Editing a Minibinder Against a Cupin Domain Protein

The target is a cupin domain-containing protein from Aminiphilus.

Target sequence: MPFISWNELPEREVTKGFHARMVHGEKATHSLWRIEEGSVLKLHSHPHEQFTYVLEGALELDVEGEVRVLRPGEGAYIPSDTPHMGKALRPCLVMDFFAPVREDYRDAERPR

Starting binder sequence: SEEEDEDFDPEYYEQFLEDFSEEELEDVKEMLERKARRTKSPRKARWYRRAAQVVKDFMERRRR

Here is the predicted structure of the unmutated complex.
Amino acid sequence: MPFISWNELPEREVTKGFHARMVHGEKATHSLWRIEEGSVLKLHSHPHEQFTYVLEGALELDVEGEVRVLRPGEGAYIPSDTPHMGKALRPCLVMDFFAPVREDYRDAERPR
Amino acid sequence: SEEEDEDFDPEYYEQFLEDFSEEELEDVKEMLERKARRTKSPRKARWYRRAAQVVKDFMERRRR
């Protein structure tokens, strides 16, 4: 089915304060994050390149020491294996795109 | 010579480390140290070394 309605997809708390809805394609993952105010994204990196856009709220993002507060319509490109971390200064709605597919997220969504 | 980043605040970065185990902190420190050695940007190398030191100091304080 080629059409997506985010509101009809299940939401899962992936880590404390980070709630996601996911769509996995053949080569990429889209995710819509609802992030509680004050939630902290720990310093990490991953092989997936990432585009992140803030749809609502204010997200403070640090990418290799460059820090910005991102507001609706603003985002970041995070290359493969690039350390990043962040903090939701307000309740946030954030759209992430990953390539290749975040198979770790897809595996965690399967019923057990 | 290049200007120092006087806005580097170790306390700022500690908030992003609080939920890591000691093993995870070791992994993060080693990743930052590796990045410092591999980057061709002197400015990024300095940031990575300073960030790695923050992780090291944070680990030592938690062991008390």
């Amino acid at each position: 089915m080629p059409f997506i309605s985010w509101n009809e997809l299940p939401e899962r708390e992936v880590t404390k304060g980070f709630h996601a809805r996911m769509v996995h394609g053949e080569k990429a993952t889209h995710s819509l994050w609802r992030i509680e105010e004050g939630s902290v994204l720990k310093l990490h990196s991953h092989p997936h390149e990432q585009f992140t856009y803030v749809l609502e709220g204010a997200l403070e993002l640090d990418v290799e020491g460059e820090v910005r507060v991102l507001r609706p319509g603003e985002g970041a490109y995070i290359p493969s294996d690039t350390p990043h971390m962040g903090k939701a200064l307000r309740p946030c709605l954030v759209m992430d795109f990953f390539a290749p597919v975040r198979e770790d997220y897809r595996d965690a969504e399967r019923p057990r | 010579s290049e200007e120092e980043d006087e806005d580097f605040d170790p306390e700022y970065y500690e908030q992003f480390l609080e939920d890591f185990s000691e093993e995870e902190l070791e992994d993060v420190k080693e990743m930052l140290e590796r990045k410092a050695r591999r980057t061709k940007s002197p400015r990024k190398a300095r940031w990575y070394r300073r960030a790695a030191q923050v992780v090291k100091d944070f680990m030592e304080r938690r062991r008390r």

Nothing here was measured: every structure and every effect on binding is a model's prediction.

The first mutant carries D19T. The binder's Asp19 lies in a loop and only grazes the target's Lys42. Per the model, binding moves downward relative to the starting design. The mutant cannot be placed reliably on the target, so the cause is uncertain. Threonine may suit the loop less well, or the negative charge near Lys42 may matter.

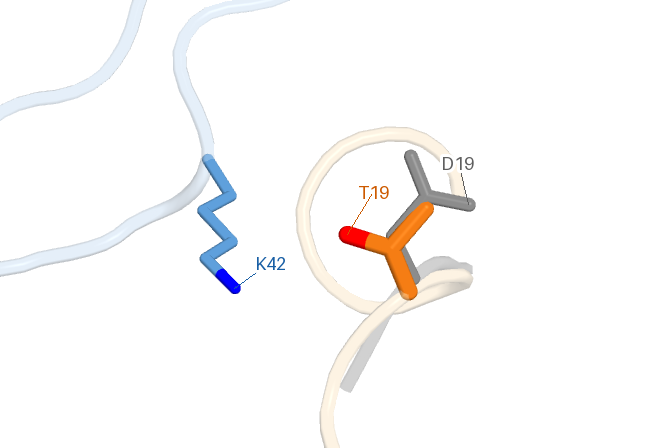
D19T beside the target's Lys42, with the old side chain in gray, the new one in orange and target residues in blue. Only one of the repeated predictions is pictured each time, with dashes for its possible hydrogen bonds; the text follows the consensus of the predictions, so the two can differ.

The next mutant combines K35Y, K44H and W47Q. In the binder's third helix, Lys35 hydrogen-bonds to the backbone of target Asp81 and rests against Pro83. In its fourth, Lys44 forms a salt bridge with target Glu64, and Trp47 covers target Glu64, Gly65 and Met85. All told, this variant is predicted to bind much more weakly. Its position on the target is unresolved. Giving up positive charges and a broad aromatic surface is plausibly costly, but no single edit can be blamed.

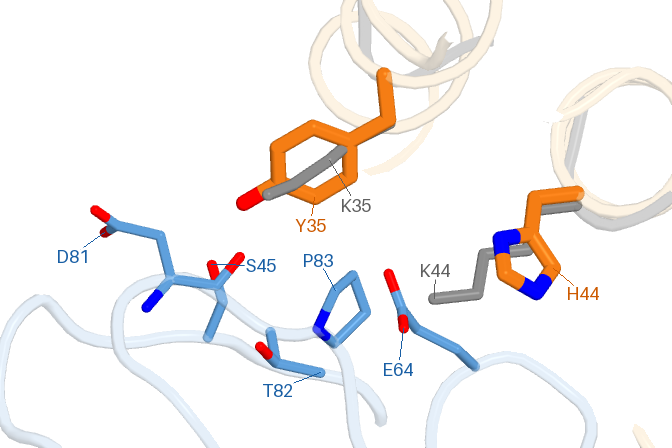
K35Y and K44H, overlaid on the earlier design's pose, with target Ser45, Glu64, Asp81, Thr82 and Pro83.

Y12N, Y13F and D19Q come together. In the binder's second helix, Tyr12 lies against target Glu60 and hydrogen-bonds to it, while Tyr13 hydrogen-bonds to target Asp62 and touches Met85. Asp19 is the loop residue near target Lys42. In the prediction, the combination seems to hurt binding badly, and no dependable arrangement emerges. Phenylalanine lacks the hydroxyl and asparagine lacks the reach of tyrosine, so the bonds to the target's acids are probably lost, though the edits' effects cannot be separated.

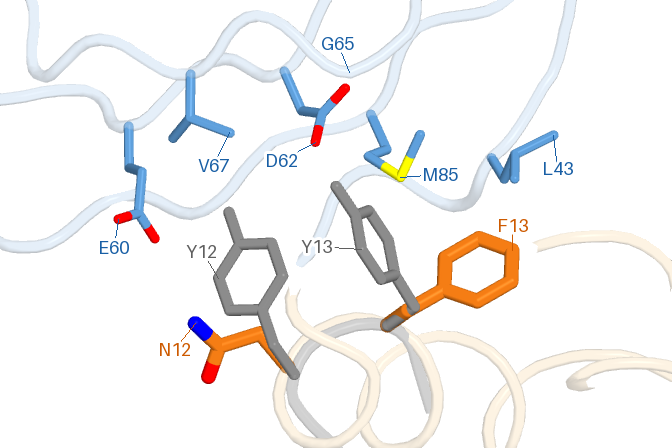
Y13F and Y12N, overlaid on the earlier design's pose, with target residues including Glu60, Asp62 and Met85.

Another mutant joins Y13A, K44Q and Y48H. Binder Tyr13 meets target Asp62 and Met85, and binder Lys44 pairs with target Glu64. Tyr48, on the binder's fourth helix, hydrogen-bonds to that same glutamate and leans on target Pro83. Modelled binding moves sharply downward, with no trustworthy placement. Weakening the hold on Asp62 and Glu64 at once could explain this. The starting design remains the current lead.

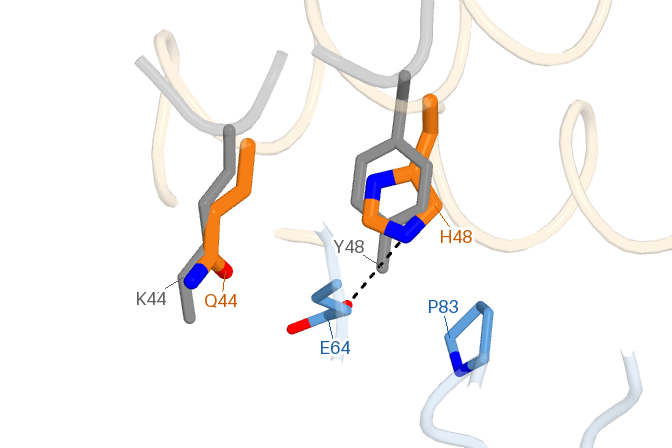
Y48H and K44Q with the target's Glu64 and Pro83.

The following mutant carries E6L, F20M and E33K. The binder's Glu6 and Glu33, in its first and third helices, make no lasting target contact, while its loop residue Phe20 lies against target Lys42. All told, this variant is predicted to bind more strongly, and it becomes the current lead with all three edits. Met20 still touches Lys42, and Leu6 and Lys33 stay off the target. Elsewhere, binder Leu17 meets target Leu43, binder Glu24 forms a salt bridge with Lys42, and binder Leu32 reaches target Pro83. A flexible methionine may let its neighbors settle closer, but the gain belongs to the set.

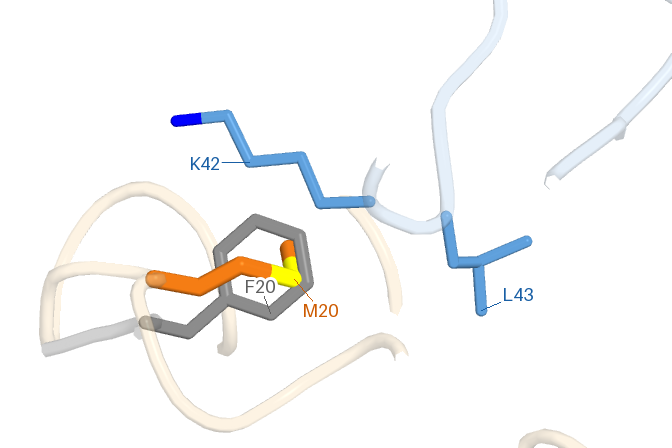
F20M with the target's Lys42 and Leu43.

A51L changes a small residue in the binder's fourth helix that has no steady contact with the target. In the model, it seems to help binding greatly, and this mutant becomes the current lead. Leu51 reaches the target's Leu43, while binder Trp47 gives up a contact with target Pro83. Leucine probably fills space that alanine leaves empty, burying nonpolar surface while still favoring a helix.

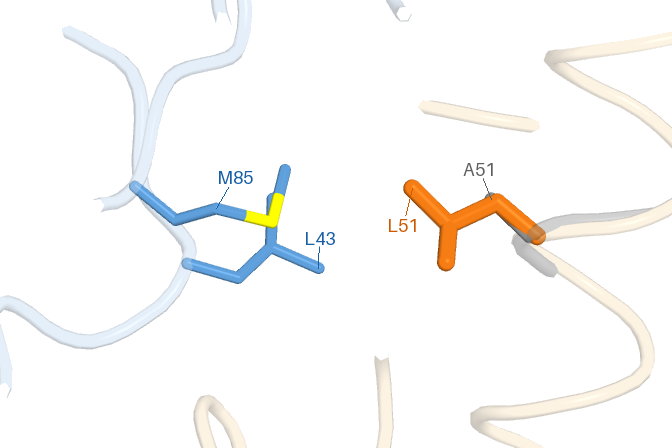
A51L with the target's Leu43 and Met85.

F16Y adds a hydroxyl to a ring in the binder's second helix. Phe16 sits against target Val40, Met85 and Gly86, and its backbone hydrogen-bonds to that of target Leu43. Per the model, binding moves downward relative to the current lead. Tyr16 keeps these contacts, but binder Tyr12 loses its hydrogen bond to target Glu60. The hydroxyl may be awkward to accommodate in this largely nonpolar site, disturbing the neighboring residue.

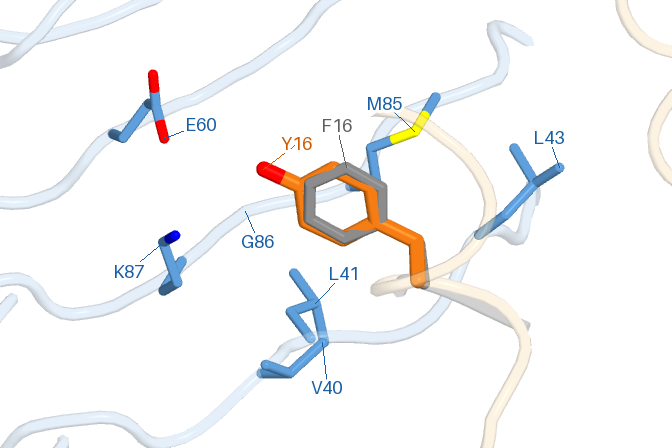
F16Y with target residues including Val40, Leu43, Glu60, Met85 and Gly86.

E24D shortens the acid in the binder's third helix that pairs with target Lys42. All told, the variant is expected to bind about as well as the current lead, which stays in place. Asp24 makes no persistent target contact, suggesting that the salt bridge contributes little. This is common for charge pairs that must compete with water.

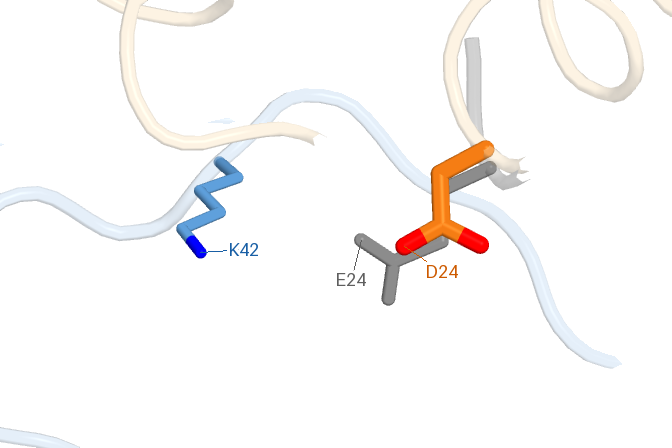
E24D with the target's Lys42.

F16H puts a smaller, polar ring where binder Phe16 meets target Val40, Met85 and Gly86. The edit seems to hurt predicted binding severely. His16 retains the old contacts, touches target Lys42 and adds a hydrogen bond to the Gly86 backbone, while binder Tyr12 again loses its bond to target Glu60. The new hydrogen bond probably fails to repay the cost of stripping water from histidine. More contacts need not mean a better interface.

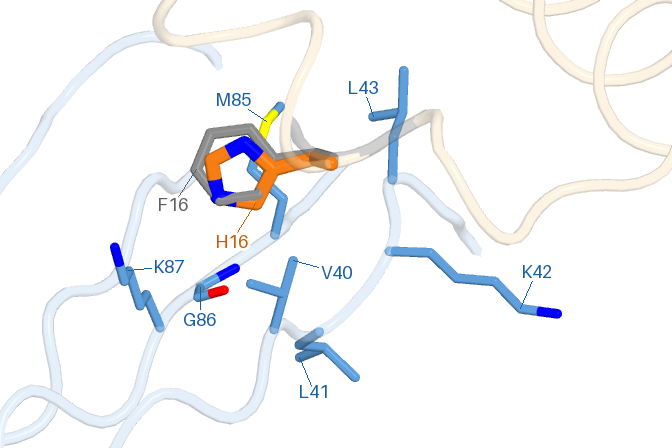
F16H with target residues including Val40, Lys42, Met85 and Gly86.

F16Y now comes with V28I and L32V, both in the binder's third helix. Alongside the contacts of binder Phe16, Val28 touches target Leu43, and Leu32 brushes target Leu43 and Pro83. Computed binding moves downward from the current lead. Ile28 keeps its contact, but Val32 falls out of reach. Tyr16 lacks the backbone bond to Leu43, and binder Tyr12 lets go of target Glu60. Since F16Y is unfavorable alone, it may account for the decline, leaving the other edits' effects unknown.

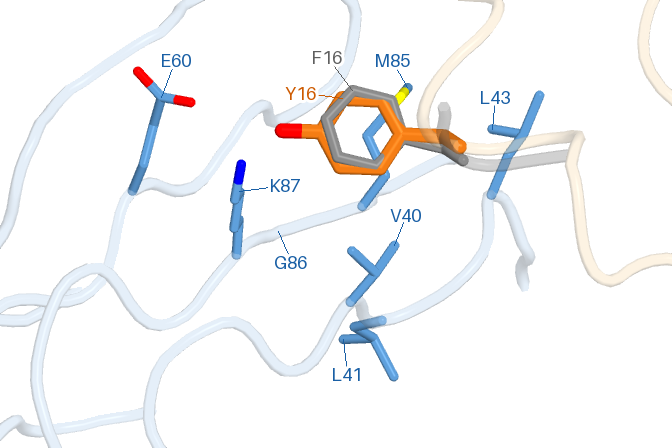
F16Y with target residues including Val40, Leu43, Glu60, Met85 and Gly86.

L51Y places an aromatic ring where binder Leu51 meets target Leu43. All told, this variant is predicted to bind more weakly. Tyr51 reaches target Met85 as well as Leu43, and binder Met20 also comes against Leu43. However, the binder's Gln15, Leu17 and Lys35 lose, respectively, a hydrogen bond to target Lys87, contact with Leu43 and close packing with Asp81. The ring may be bulky enough to shift the binder.

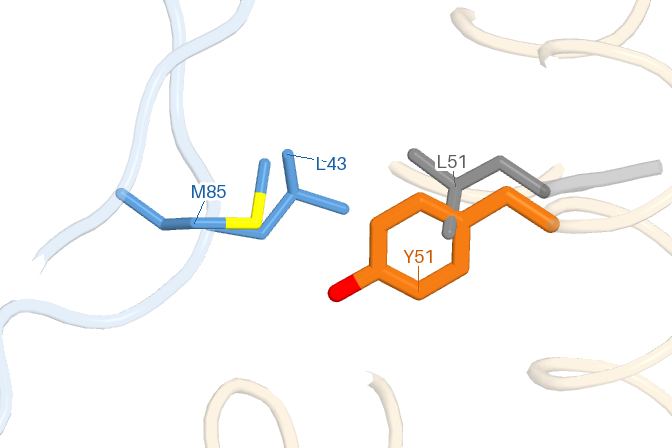
L51Y with the target's Leu43 and Met85.

L32F enlarges a binder residue that only skims target Leu43 and Pro83. The model suggests that it hurts binding considerably. Phe32 presses against both residues, but binder Leu51 loses its contact with Leu43, and binder Lys35 no longer nestles against target Asp81. The ring probably crowds out Leu51, undoing the contact gained with A51L.

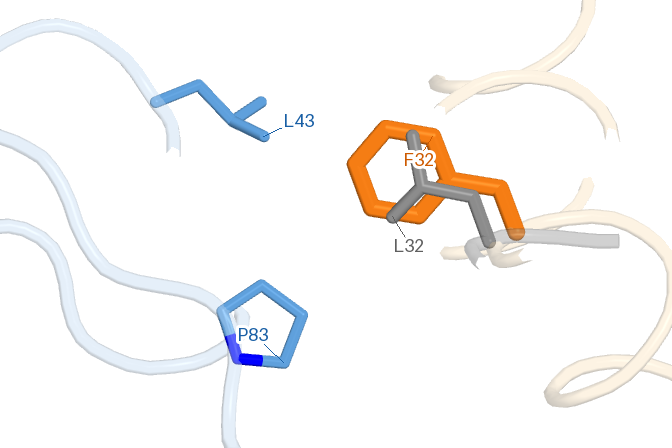
L32F with the target's Leu43 and Pro83.

F16L swaps the binder ring lying on target Val40, Met85 and Gly86 for a branched aliphatic side chain. Per the model, binding moves far downward, and the mutant has no well-defined position on the target. Taken with the tyrosine and histidine results, this suggests that the site needs a side chain that is both flat and nonpolar. Glycine has no side chain, so a ring can lie close to the strand there.

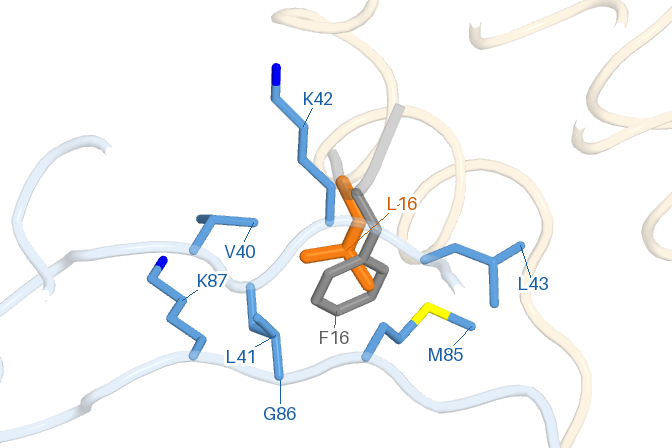
F16L with target residues including Val40, Met85 and Gly86.

M20R introduces a positive charge where the binder's loop rests on target Lys42. All told, the variant is expected to bind much more weakly. Arg20 keeps that contact and hydrogen-bonds to the backbone of target Leu43, and the backbone of binder Asp19 bonds to Lys42. The salt bridge from binder Glu24 disappears, but E24D suggests that this alone matters little. Repulsion between arginine and lysine is a likelier cause.

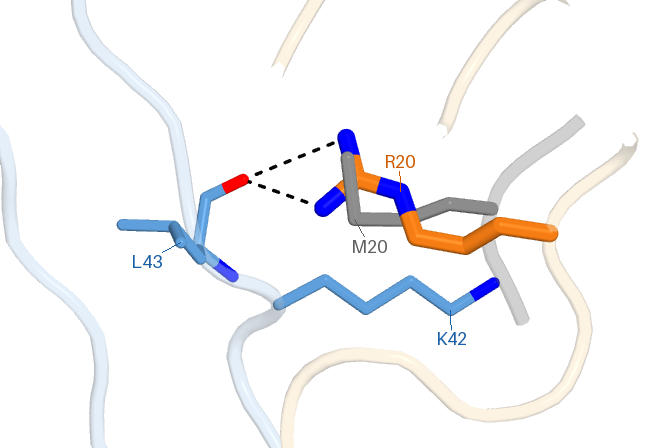
M20R with the target's Lys42 and Leu43.

L51F replaces the binder leucine that touches target Leu43 with a ring lacking a hydroxyl. It seems to hurt modelled binding. Phe51 contacts target Leu43 and Met85, and binder Met20 and Leu32 also meet Leu43. Yet the binder's Gln15, Leu17 and Lys35 lose the same interactions as in L51Y. The shared pattern points to ring size and shape, rather than the hydroxyl, as the problem.

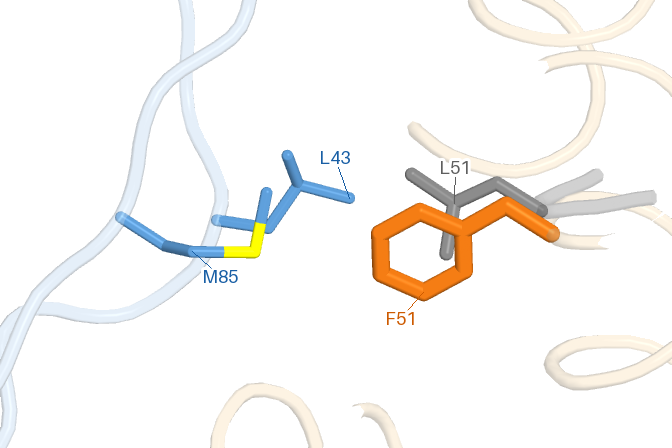
L51F with the target's Leu43 and Met85.

K44R keeps the charge of the binder lysine that pairs with target Glu64. Computed binding moves neither up nor down to any clear degree, and the current lead keeps its lysine. Arg44 only brushes Glu64, and binder Gln15 loses its hydrogen bond to target Lys87. Neither original interaction appears essential, although a nearby positive charge may still help.

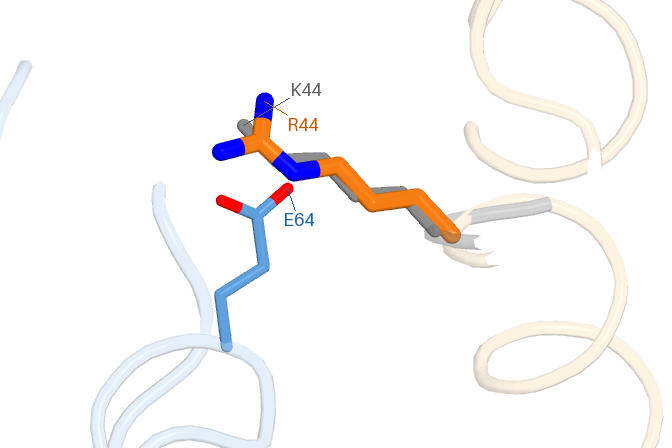
K44R with the target's Glu64.

D7Y, F16Y and W47Y introduce tyrosines into separate binder helices. Asp7 has no regular target contact, Phe16 lies on target Val40, Met85 and Gly86, and Trp47 spans target Glu64, Gly65 and Met85. All told, this variant is predicted to bind far more weakly. Tyr7 stays off the target, and Tyr16 lacks the backbone bond to target Leu43. Tyr47 hydrogen-bonds to target Asp62 and the Gly65 backbone but leaves Met85, while binder Tyr12 no longer lies against target Glu60. The drop exceeds that of F16Y alone, perhaps because Met85 is less covered, though W47Y is not isolated.

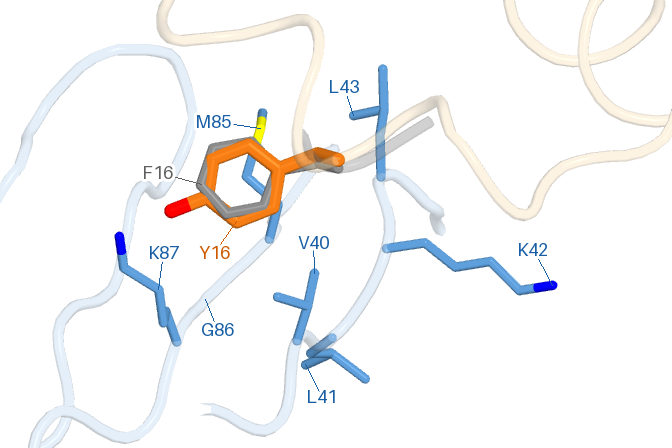
F16Y with target residues including Val40, Leu43, Met85 and Gly86.

Y13W enlarges the binder residue that hydrogen-bonds to target Asp62 and touches Met85. In the prediction, it seems to hurt binding substantially. Trp13 lies against both residues but makes no hydrogen bond. The larger ring probably shields the aspartate from water without giving it a partner.

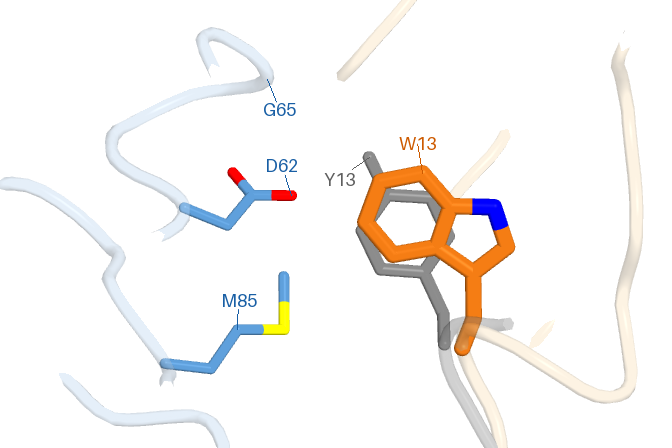
Y13W with the target's Asp62, Gly65 and Met85.

Q15W replaces the glutamine in the binder's second helix that hydrogen-bonds to target Lys87. Per the model, binding moves steeply downward. Trp15 makes only glancing contact with target Val40 and Lys87, and binder Tyr12 loses its hold on target Glu60. Because the Lys87 bond also vanishes in K44R with little predicted effect, the bulky ring's disturbance of Tyr12 is the more plausible cause.

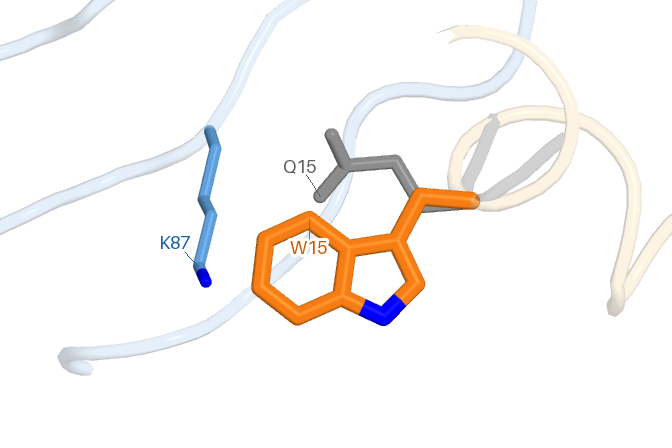
Q15W with the target's Lys87.

The best design overall carries E6L, F20M, E33K and A51L. It is predicted to bind far better than the starting design, and its interface is modelled with confidence.

Final binder sequence: SEEEDLDFDPEYYEQFLEDMSEEELEDVKEMLKRKARRTKSPRKARWYRRLAQVVKDFMERRRR

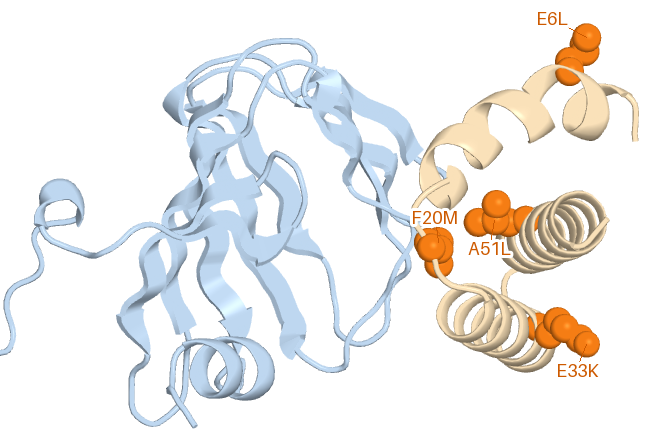
The whole final complex, with the target in pale blue, the binder in pale orange and side chains that differ from the start as orange spheres.

The predictions favor a binder that covers the target's nonpolar surface with closely fitted side chains. Phenylalanine at binder position 16 suits target Val40, Met85 and Gly86 better than tyrosine, histidine or leucine does. Leucine at position 51, joining binder Leu17 and Val28 around target Leu43, suits that residue better than alanine or the rings tried. Binder Met20 supplies an uncharged contact with target Lys42.

Around this center, the predictions favor keeping the binder's Tyr12, Tyr13 and Tyr48 as hydrogen-bond donors to target Glu60, Asp62 and Glu64, Trp47 over target Met85, and Lys35 beside target Asp81. Of these, only Tyr13 is tested alone, so support for the rest is less direct. The salt bridges from binder positions 24 and 44 appear more forgiving. The changes to avoid are bulky rings at binder positions 15, 32 and 51, tryptophan at 13, polar rings at 16, arginine at 20 and threonine at 19, even where they bring new contacts.